Q: What is the target?

A: It is a bacterial protein containing a ParE-like toxin domain, and its sequence here may cover just one domain. The binder is a nanobody directed at a site spanning helix, strands and loops.

Q: Here is the target sequence: MHLEATQTFIRRYKKLPSDIQDRAKKALELLQSNPGHPSLGHKKMAGQRDIFDLRVSQNYRITYQKIGTTAYLRKIGTHNLLRYP

And the starting nanobody: QVQLVQSGGGLVQAGGSLRLSCAASVRSSIIYDMGWYRQAPGKQRELVADIGSGGNTDYADSGKGRFTISRDNAKNTVYLQMNRLKPEDTAVYYCHALGRRGTLEEAWGQGTQVTVSS

The two are predicted to dock like this:
């Protein structure tokens, strides 16, 4: 799976504490190599086509849009981001 | 696909004000975030301000307290009011939007030059 990042994702990622950035890097590496891994908590979001969330930590999520074999990283943040994924 | 059309910009004296506008040309797209980035010669494009569809704002430190972002969701339009402009604010300003459709919906405006003379 290929990853592309939107400017919204990059901006929000850069504002995170360094430990959350590191966890996000590990989660994204796992998404690329083993997208079915249970630790990702990989779920399609209800009411959205092709938008998924994945777990970075207990409190942090990434949202992405899957188009073909590419995951377009949309946002990273606390669970509240799921209101506007 | 989302098209962003910018207006505003131009030459202004230091201490002056400008208002930038950016309209999204879509009927059925959901646009979650809109905002402004700028790029000065020889520098990387940087955030100026961002506003979500729910109204939450994010400002870069360089313009904090001088710049105000606002949004009219009915018109899919974002505005940047820039007050007390400094020569350091001279750059090309780009509108940015993150939306949702069956294809990637990250869009950029054409860019507008803002020049602040001392």
């Amino acid at each position: 799976m290929h990853l592309e990042a939107t400017q919204t994702f990059i901006r929000r990622y850069k504002k995170l504490p360094s430990d959350i950035q590191d966890r996000a890097k590990k989660a994204l590496e796992l998404l690329q190599s083993n997208p079915g891994h249970p630790s990702l908590g990989h779920k399609k979001m209800a009411g959205q086509r092709d938008i998924f969330d994945l777990r970075v930590s207990q409190n942090y999520r990434i949202t992405y849009q899957k188009i073909g074999t590419t995951a377009y990283l949309r946002k990273i943040g606390t669970h509240n981001l799921l209101r506007y994924p | 696909q989302v098209q962003l059309v910018q207006s505003g910009g131009g030459l202004v004296q230091a201490g002056g004000s400008l208002r930038l506008s950016c309209a999204a040309s879509v009927r059925s797209s959901i646009i979650y975030d809109m905002g402004w980035y700028r790029q000065a010669p020889g520098k990387q494009r940087e955030l100026v301000a961002d506003i979500g569809s729910g109204g939450n704002t994010d400002y870069a430190d360089s313009g904090k307290g001088r710049f105000t972002i606002s949004r009219d969701n009915a018109k899919n339009t974002v505005y940047l009011q820039m007050n007390r402009l400094k020569p350091e604010d001279t750059a090309v300003y780009y509108c940015h939007a993150l939306g949702r459709r069956g294809t990637l919906e990250e869009a950029w405006g054409q860019g507008t030059q803002v020049t602040v003379s001392s």

Where do they meet?

A: Numbering sequentially along each chain, binder Asp33, Asp50 and Asp58 form salt bridges with a basic patch of target Arg11, Arg12, Lys15 and Lys75. In CDR3, Leu98 rests against target Thr6, Thr8, Arg74 and Lys75. All structures and outcomes here come from computation, not experiment.

Q: The first variant is S29V+G52F+N56S, at CDR1 and CDR2 positions with no steady target contact. Would you keep it or drop it?

A: Drop it; predicted binding suffers. No reliable pose emerges, so contacts cannot explain why.

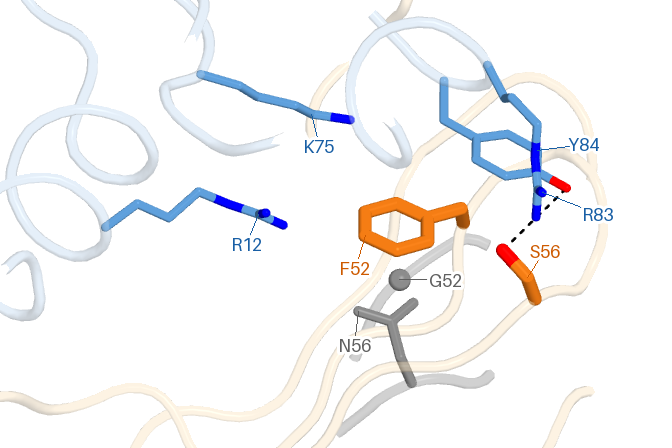
G52F and N56S near target Arg12, Lys75 and Tyr84, with old side chains gray, new ones orange and target residues blue. Dashes in these pictures mark polar contacts in a single prediction; some don't hold up in repeat predictions, and the text doesn't count them.

Q: Binder Asp58 pairs with target Arg11 and Lys15, while Thr103 in CDR3 grazes target Gln65 and Ile67. Does D58N+T103I hurt or help?

A: It hurts predicted binding, and the pose is uncertain. Removing the charge behind those salt bridges is a plausible cause, though T103I may contribute.

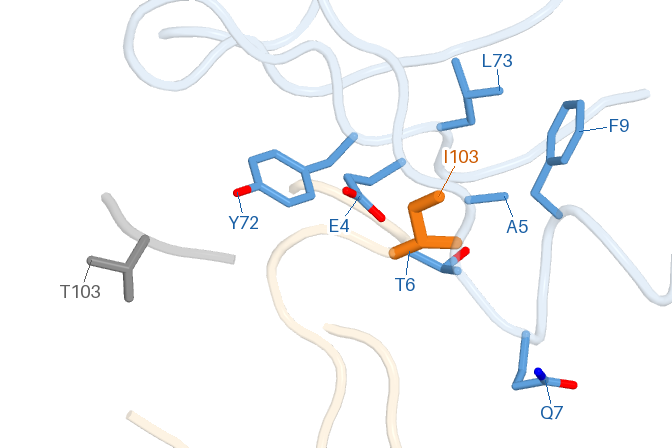
T103I laid onto the template's pose, with target Thr6, Gln7 and Tyr72.

Q: What is the verdict on G54S+N56S+E106D? Binder Gly54 brushes target Tyr84, and binder Asn56 has no steady partner. CDR3's Glu106 lies against target Thr6 and hydrogen-bonds to Gln7's backbone.

A: Unfavourable; computed binding goes down. There is no dependable pose, but the shorter aspartate might struggle to reach that backbone.

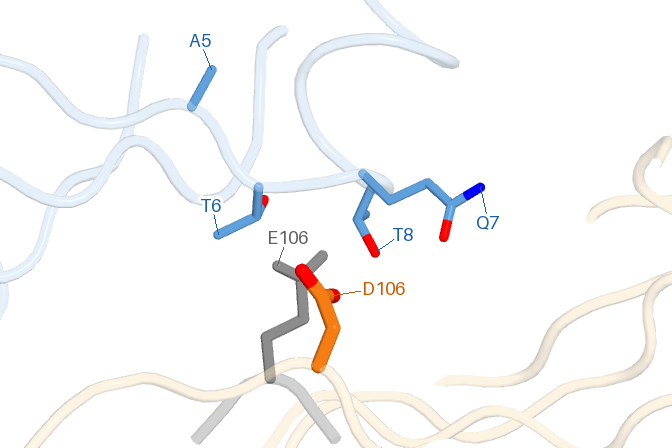
E106D beside target Thr6, Gln7 and Thr8.

Q: Binder Arg100 hydrogen-bonds to target Gln48 and leans on it and Ile51; binder Asn56 and Glu105 hold nothing steadily. Would you keep N56Q+R100K+E105I?

A: Keep it; predicted binding improves, making this the template for further mutations. Ile105 nestles against target Gln65, Ile67 and Tyr72. Lys100 only skims target Gln48, Ile51 and Arg74, Gln56 grazes target Tyr84, and binder Tyr32 stops packing against target Arg74. Covering the hydrophobic strand surface probably drives the gain, though no mutation is isolated.

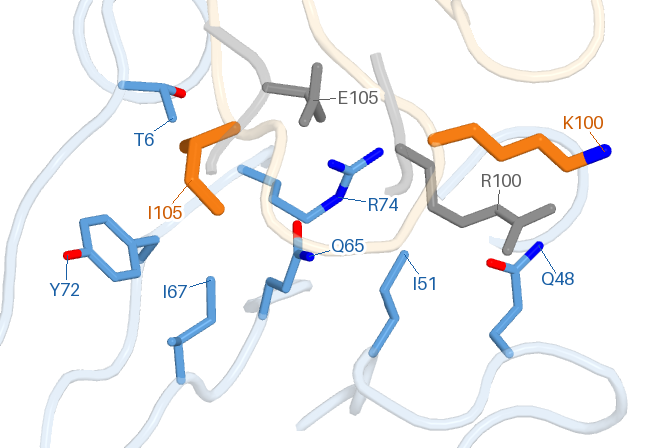
R100K and E105I with target Gln48, Ile51, Ile67 and Tyr72.

Q: In CDR1, Tyr32 hydrogen-bonds to target Gln48 and lies against Tyr84 and Pro85. In CDR3, Gly102's backbone bonds to target Gln65. Does Y32D+G102R hurt or help?

A: It helps predicted binding and becomes the template. Asp32 forms salt bridges with target Arg74 and Lys75. Arg102 makes a salt bridge and backbone hydrogen bond with the target's Asp50 and touches its Ile67, though it nears the like-charged Arg49. Binder Arg101's backbone now bonds to target Gln65. Better charge pairing at either mutated position could explain the gain.

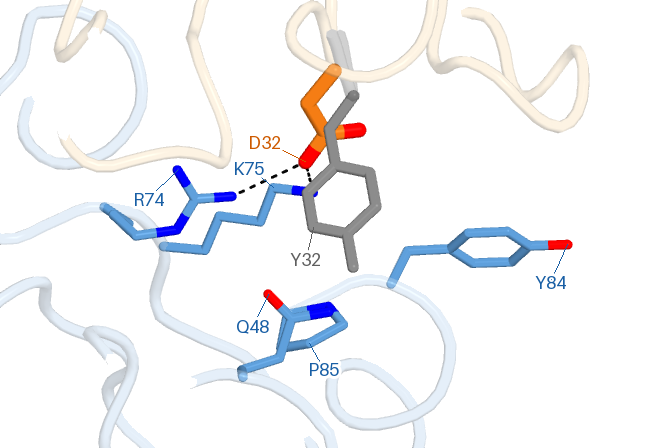
Y32D among target Gln48, Arg74, Lys75 and Tyr84.

Q: How would you judge S28G+D33E+R101G? Binder Ser28 has no steady contact, Asp33 pairs with target Arg12 and Lys75, and Arg101 has that backbone bond.

A: Favourably; modelled binding goes up, and all three mutations join the template. Glu33 keeps those salt bridges, adds one to target Arg11 and hydrogen-bonds to Thr8, so its extra reach plausibly helps. Binder Gly28 remains free, Gly101 makes only glancing contacts, and Arg102 takes over the backbone bond to target Gln65.

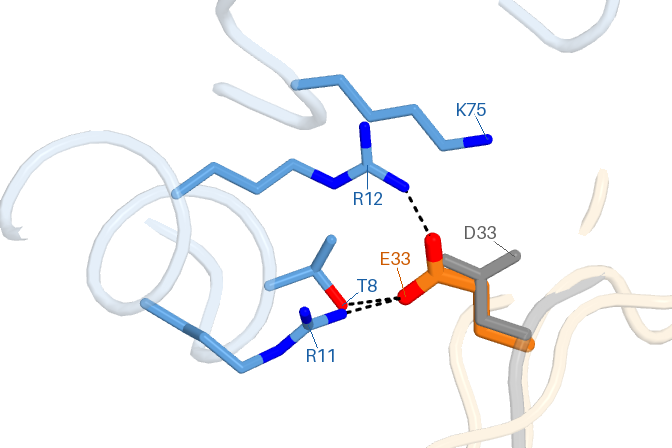
D33E with target Thr8, Arg11, Arg12 and Lys75.

Q: Binder Asp32 pairs with target Arg74 and Lys75, Ile105 covers target Ile67 and Tyr72, and Glu106 holds target Thr6 and Gln7. Keep or drop D32Y+I105E+E106D?

A: Drop it; predicted binding suffers badly, with no trustworthy pose. Giving up salt bridges while returning a charge to the hydrophobic patch is a likely reason.

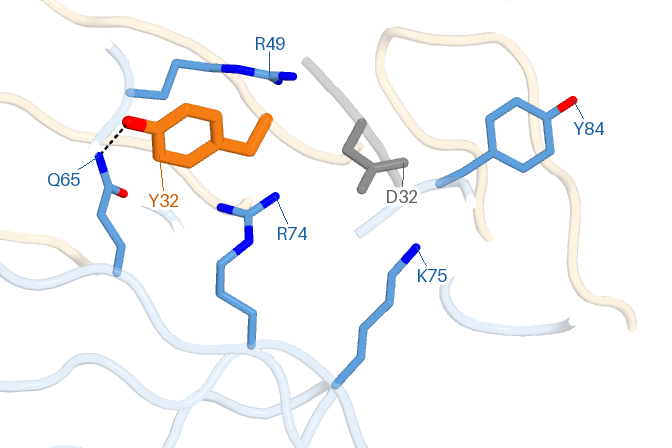
D32Y near target Arg74, Lys75 and Tyr84.

Q: Say whether D58T+G99D+G101I hurts or helps. Binder Asp58 bridges target Arg11 and Lys15, Gly99's backbone bonds to target Arg74, and Gly101 skims target Asp50, Ile51, Gln65 and Arg74.

A: It hurts greatly in the prediction, and no pose is convincing. Threonine cannot form salt bridges, and replacing the glycines may distort CDR3.

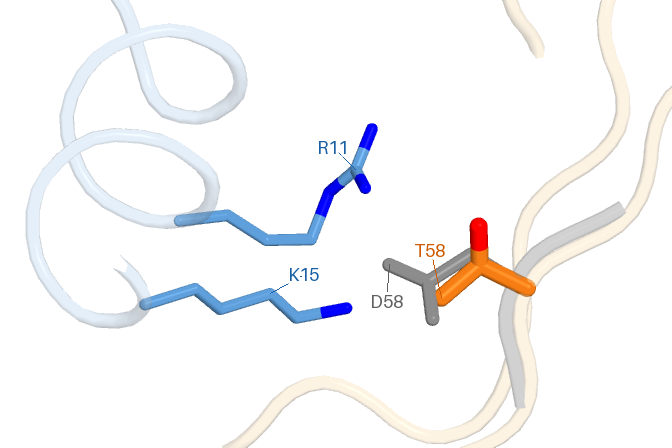
D58T laid onto the template's pose, beside target Arg11 and Lys15.

Q: Binder Leu98 sits against target Thr6, Thr8 and Arg74, Gly99 bonds to that arginine, and Ile105 covers the hydrophobic patch. Your verdict on L98R+G99L+I105M?

A: Very unfavourable; expected binding falls steeply. The pose is unresolved, but an arginine beside target Arg74 and Lys75 could be repelled, and Leu99 could crowd the binder's loop.

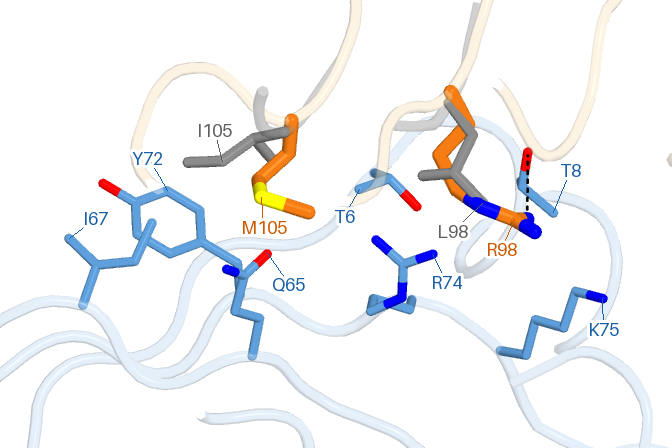
L98R and I105M with target Thr6, Ile67, Tyr72 and Arg74.

Q: D32N+G101S+I105R alters the binder's acid facing target Arg74 and Lys75, its lightly touching Gly101 and its isoleucine on the hydrophobic patch. Would you keep it?

A: Drop it; computed binding is far worse. Asn32 manages only a hydrogen bond to target Lys75, while Arg105 still lies on target Ile67 and Tyr72. Ser101's backbone bonds to target Gln65, and binder Arg102 exchanges its backbone bonds for a salt bridge with target Asp50. A more positive binder probably suits this basic site poorly.

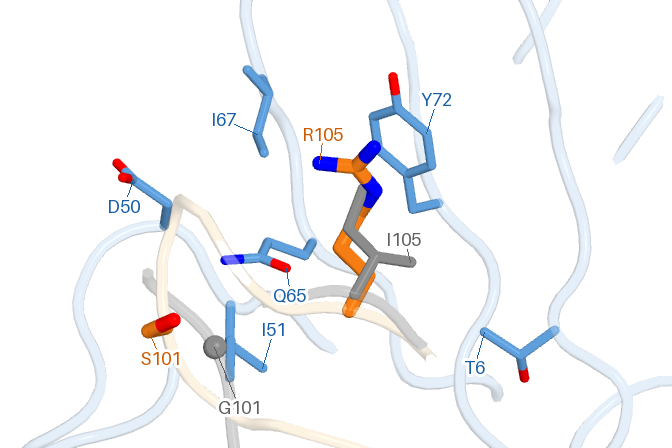
I105R and G101S near target Gln65, Ile67 and Tyr72.

Q: The binder's own Asp50 pairs with target Arg11, its Ser53 brushes target Tyr84, and its Leu98 contacts target Thr6, Thr8 and Arg74. Does D50T+S53Y+L98H help or hurt?

A: It hurts predicted binding severely. Thr50 touches target Arg11 without a salt bridge, and Tyr53 finds no steady partner. His98 adds hydrogen bonds to target Thr6 and Arg74's backbone, but binder Asp32 and Glu33 lose their bridges to target Arg74 and Lys75, respectively. The weakened charge network likely outweighs the new bonds.

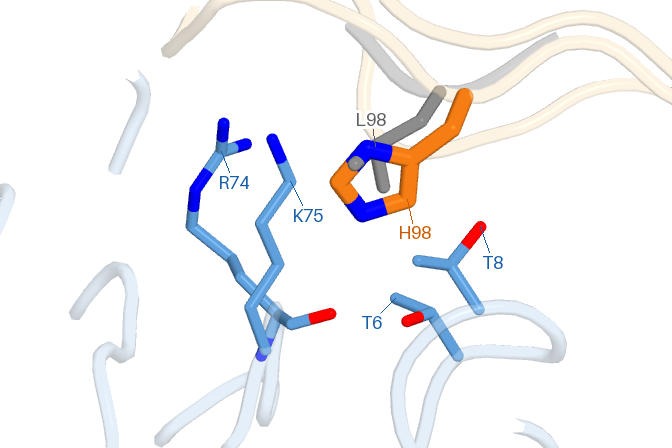
L98H amid target Thr6, Thr8, Arg74 and Lys75.

Q: What verdict does S53Y+D58R+G101R get? Binder Ser53 and Gly101 touch lightly, while Asp58 pairs with target Arg11 and Lys15.

A: Strongly unfavourable; modelled binding drops and the pose shifts. Arg58 ends up near target Arg12, Tyr53 has no steady contact, and Arg101 grazes target Gln65. Binder Asp32 and Glu33 also lose salt bridging, despite new contacts elsewhere. Charge repulsion is a reasonable suspect.

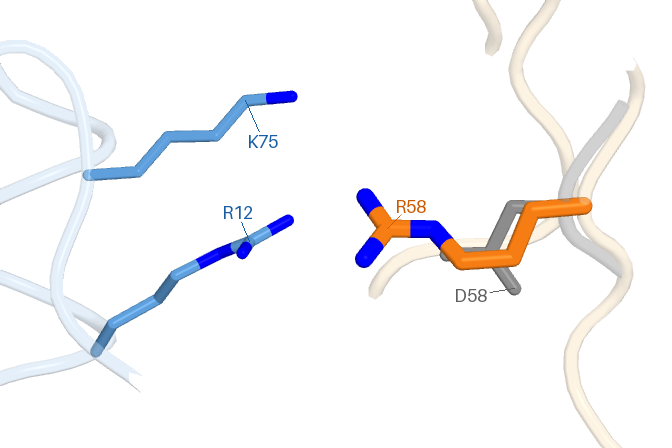
D58R with target Arg12 and Lys75, the template laid onto the variant's pose.

Q: D32S+G101L+I105T again replaces the binder's salt-bridging Asp32, glancing Gly101 and patch-covering Ile105. Keep or drop?

A: Drop it; predicted binding suffers heavily. Ser32 only hydrogen-bonds to target Lys75. Thr105 and Leu101's backbone bond to target Gln65, and Thr105 touches target Tyr72 and Arg74 but leaves Ile67. Binder Arg102 loses its backbone bonds. The new hydrogen bonds seem a poor substitute for charge pairing and hydrophobic cover.

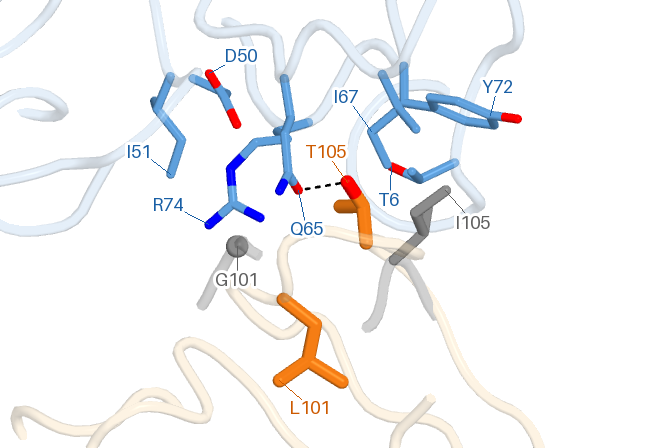
I105T and G101L beside target Gln65, Ile67, Tyr72 and Arg74.

Q: Binder Leu98 meets target Thr6, Thr8 and Arg74, and binder Glu106 meets target Thr6 and Gln7. Does L98Q+E106N hurt or help?

A: It hurts computed binding a great deal. Yet Asn106 preserves the old contacts, and Gln98 adds hydrogen bonds to both target threonines and Arg74's backbone. Elsewhere, binder Arg102 loses its backbone bonds and Lys100 approaches target Arg74. The contacts explain this only partly; burying a polar amide in place of leucine may cost more than its bonds repay.

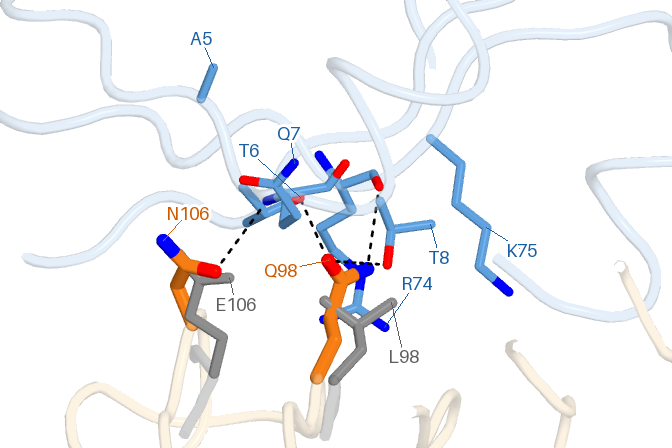
L98Q and E106N with target Thr6, Gln7, Thr8 and Arg74.

Q: Binder Gly54 just reaches target Tyr84, and Gly101 skims the surface around target Gln65. How do you rate G54Y+G101Q?

A: Unfavourably; expected binding goes down. Tyr54 rests on target Tyr84 and Gln101's backbone bonds to target Gln65, but binder Arg102 loses that bond and Glu33 loses its bond to target Thr8. The added bulk may unsettle existing contacts.

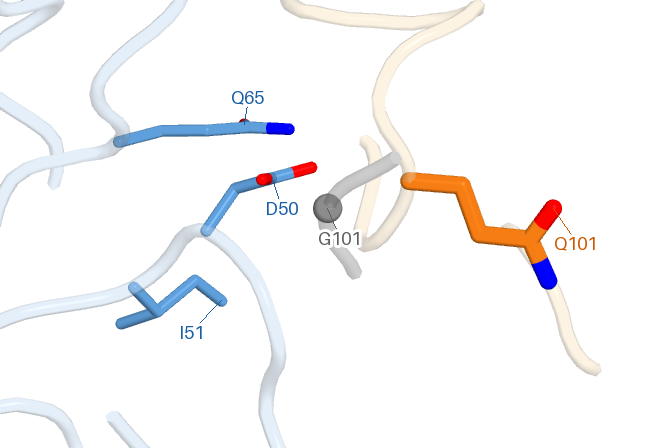
G101Q near target Asp50, Ile51 and Gln65.

Q: Would you keep D32N+Q56L+T103V? Binder Asp32 bridges target Arg74 and Lys75, while binder Gln56 and Thr103 graze target Tyr84 and Gln65, respectively.

A: Drop it; predicted binding suffers. Asn32 just hydrogen-bonds to target Lys75, and neither new hydrophobic residue finds a steady partner. Binder Leu98 slips off target Arg74, and Arg102's backbone bonds go. The missing negative charge again looks relevant.

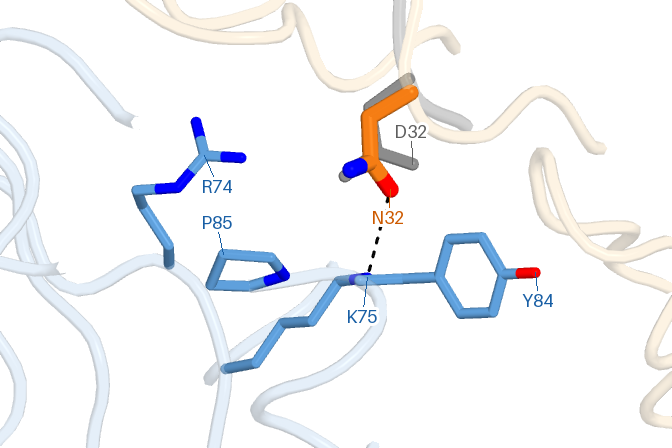
D32N beside target Arg74, Lys75 and Tyr84.

Q: Binder Gly54 brushes target Tyr84, and Arg102's backbone bonds to target Asp50 and Gln65. Does G54R+R102N hurt or help?

A: Neither; predicted binding is about the same, so the template stays. Arg54 lies against target Tyr84 and Asn102 retains the backbone bond to target Gln65, while binder Glu33 and Tyr37 lose bonds to target Lys75 and Arg11, respectively. The arginine at 102 may be dispensable, or gains and losses may cancel.

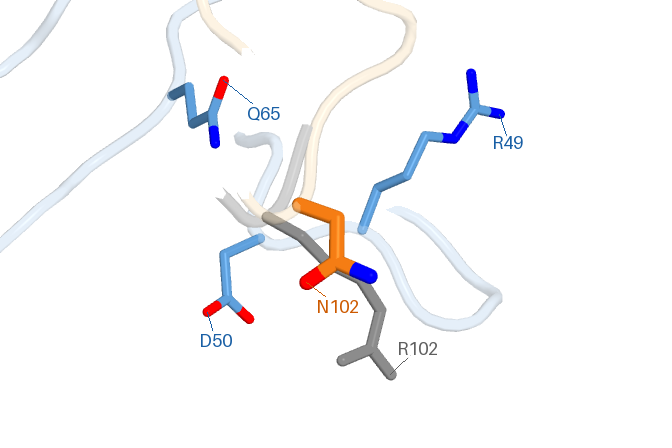
R102N with target Arg49, Asp50 and Gln65.

Q: Which design comes out best overall?

A: The one carrying S28G+Y32D+D33E+N56Q+R100K+R101G+G102R+E105I, predicted to bind far better than the start. Its sequence is: QVQLVQSGGGLVQAGGSLRLSCAASVRGSIIDEMGWYRQAPGKQRELVADIGSGGQTDYADSGKGRFTISRDNAKNTVYLQMNRLKPEDTAVYYCHALGKGRTLIEAWGQGTQVTVSS

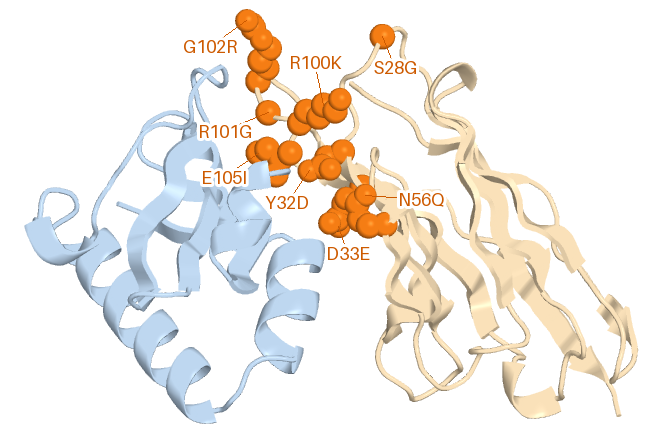
The whole final complex, with the target pale blue, the binder pale orange and side chains that differ from the start as orange spheres.

Q: What does this target want from a binder?

A: The predictions favor acids at binder positions 32, 33, 50 and 58, facing target Arg11, Arg12, Lys15, Arg74 and Lys75, with glutamate's reach at 33. They also favor nonpolar packing in CDR3: Leu98 against target Thr6, Thr8 and Arg74, and Ile105 over target Ile67 and Tyr72.

Around these, binder Gly99 and Arg102 supply backbone hydrogen bonds, and Glu106 reaches the backbone of target Gln7. The nanobody's framework also takes part, with Tyr37 and Trp108 against target Gln7 and Leu47 against target Arg11.

The predictions disfavor neutralizing or reversing the acids, putting polar or charged residues at 98 or 105, shortening Glu106, and replacing Gly99 or Gly101. Because the mutations come in groups, each preference is an inference. Still, variants that gain hydrogen bonds while giving up salt bridges or nonpolar side chains are repeatedly predicted to bind worse.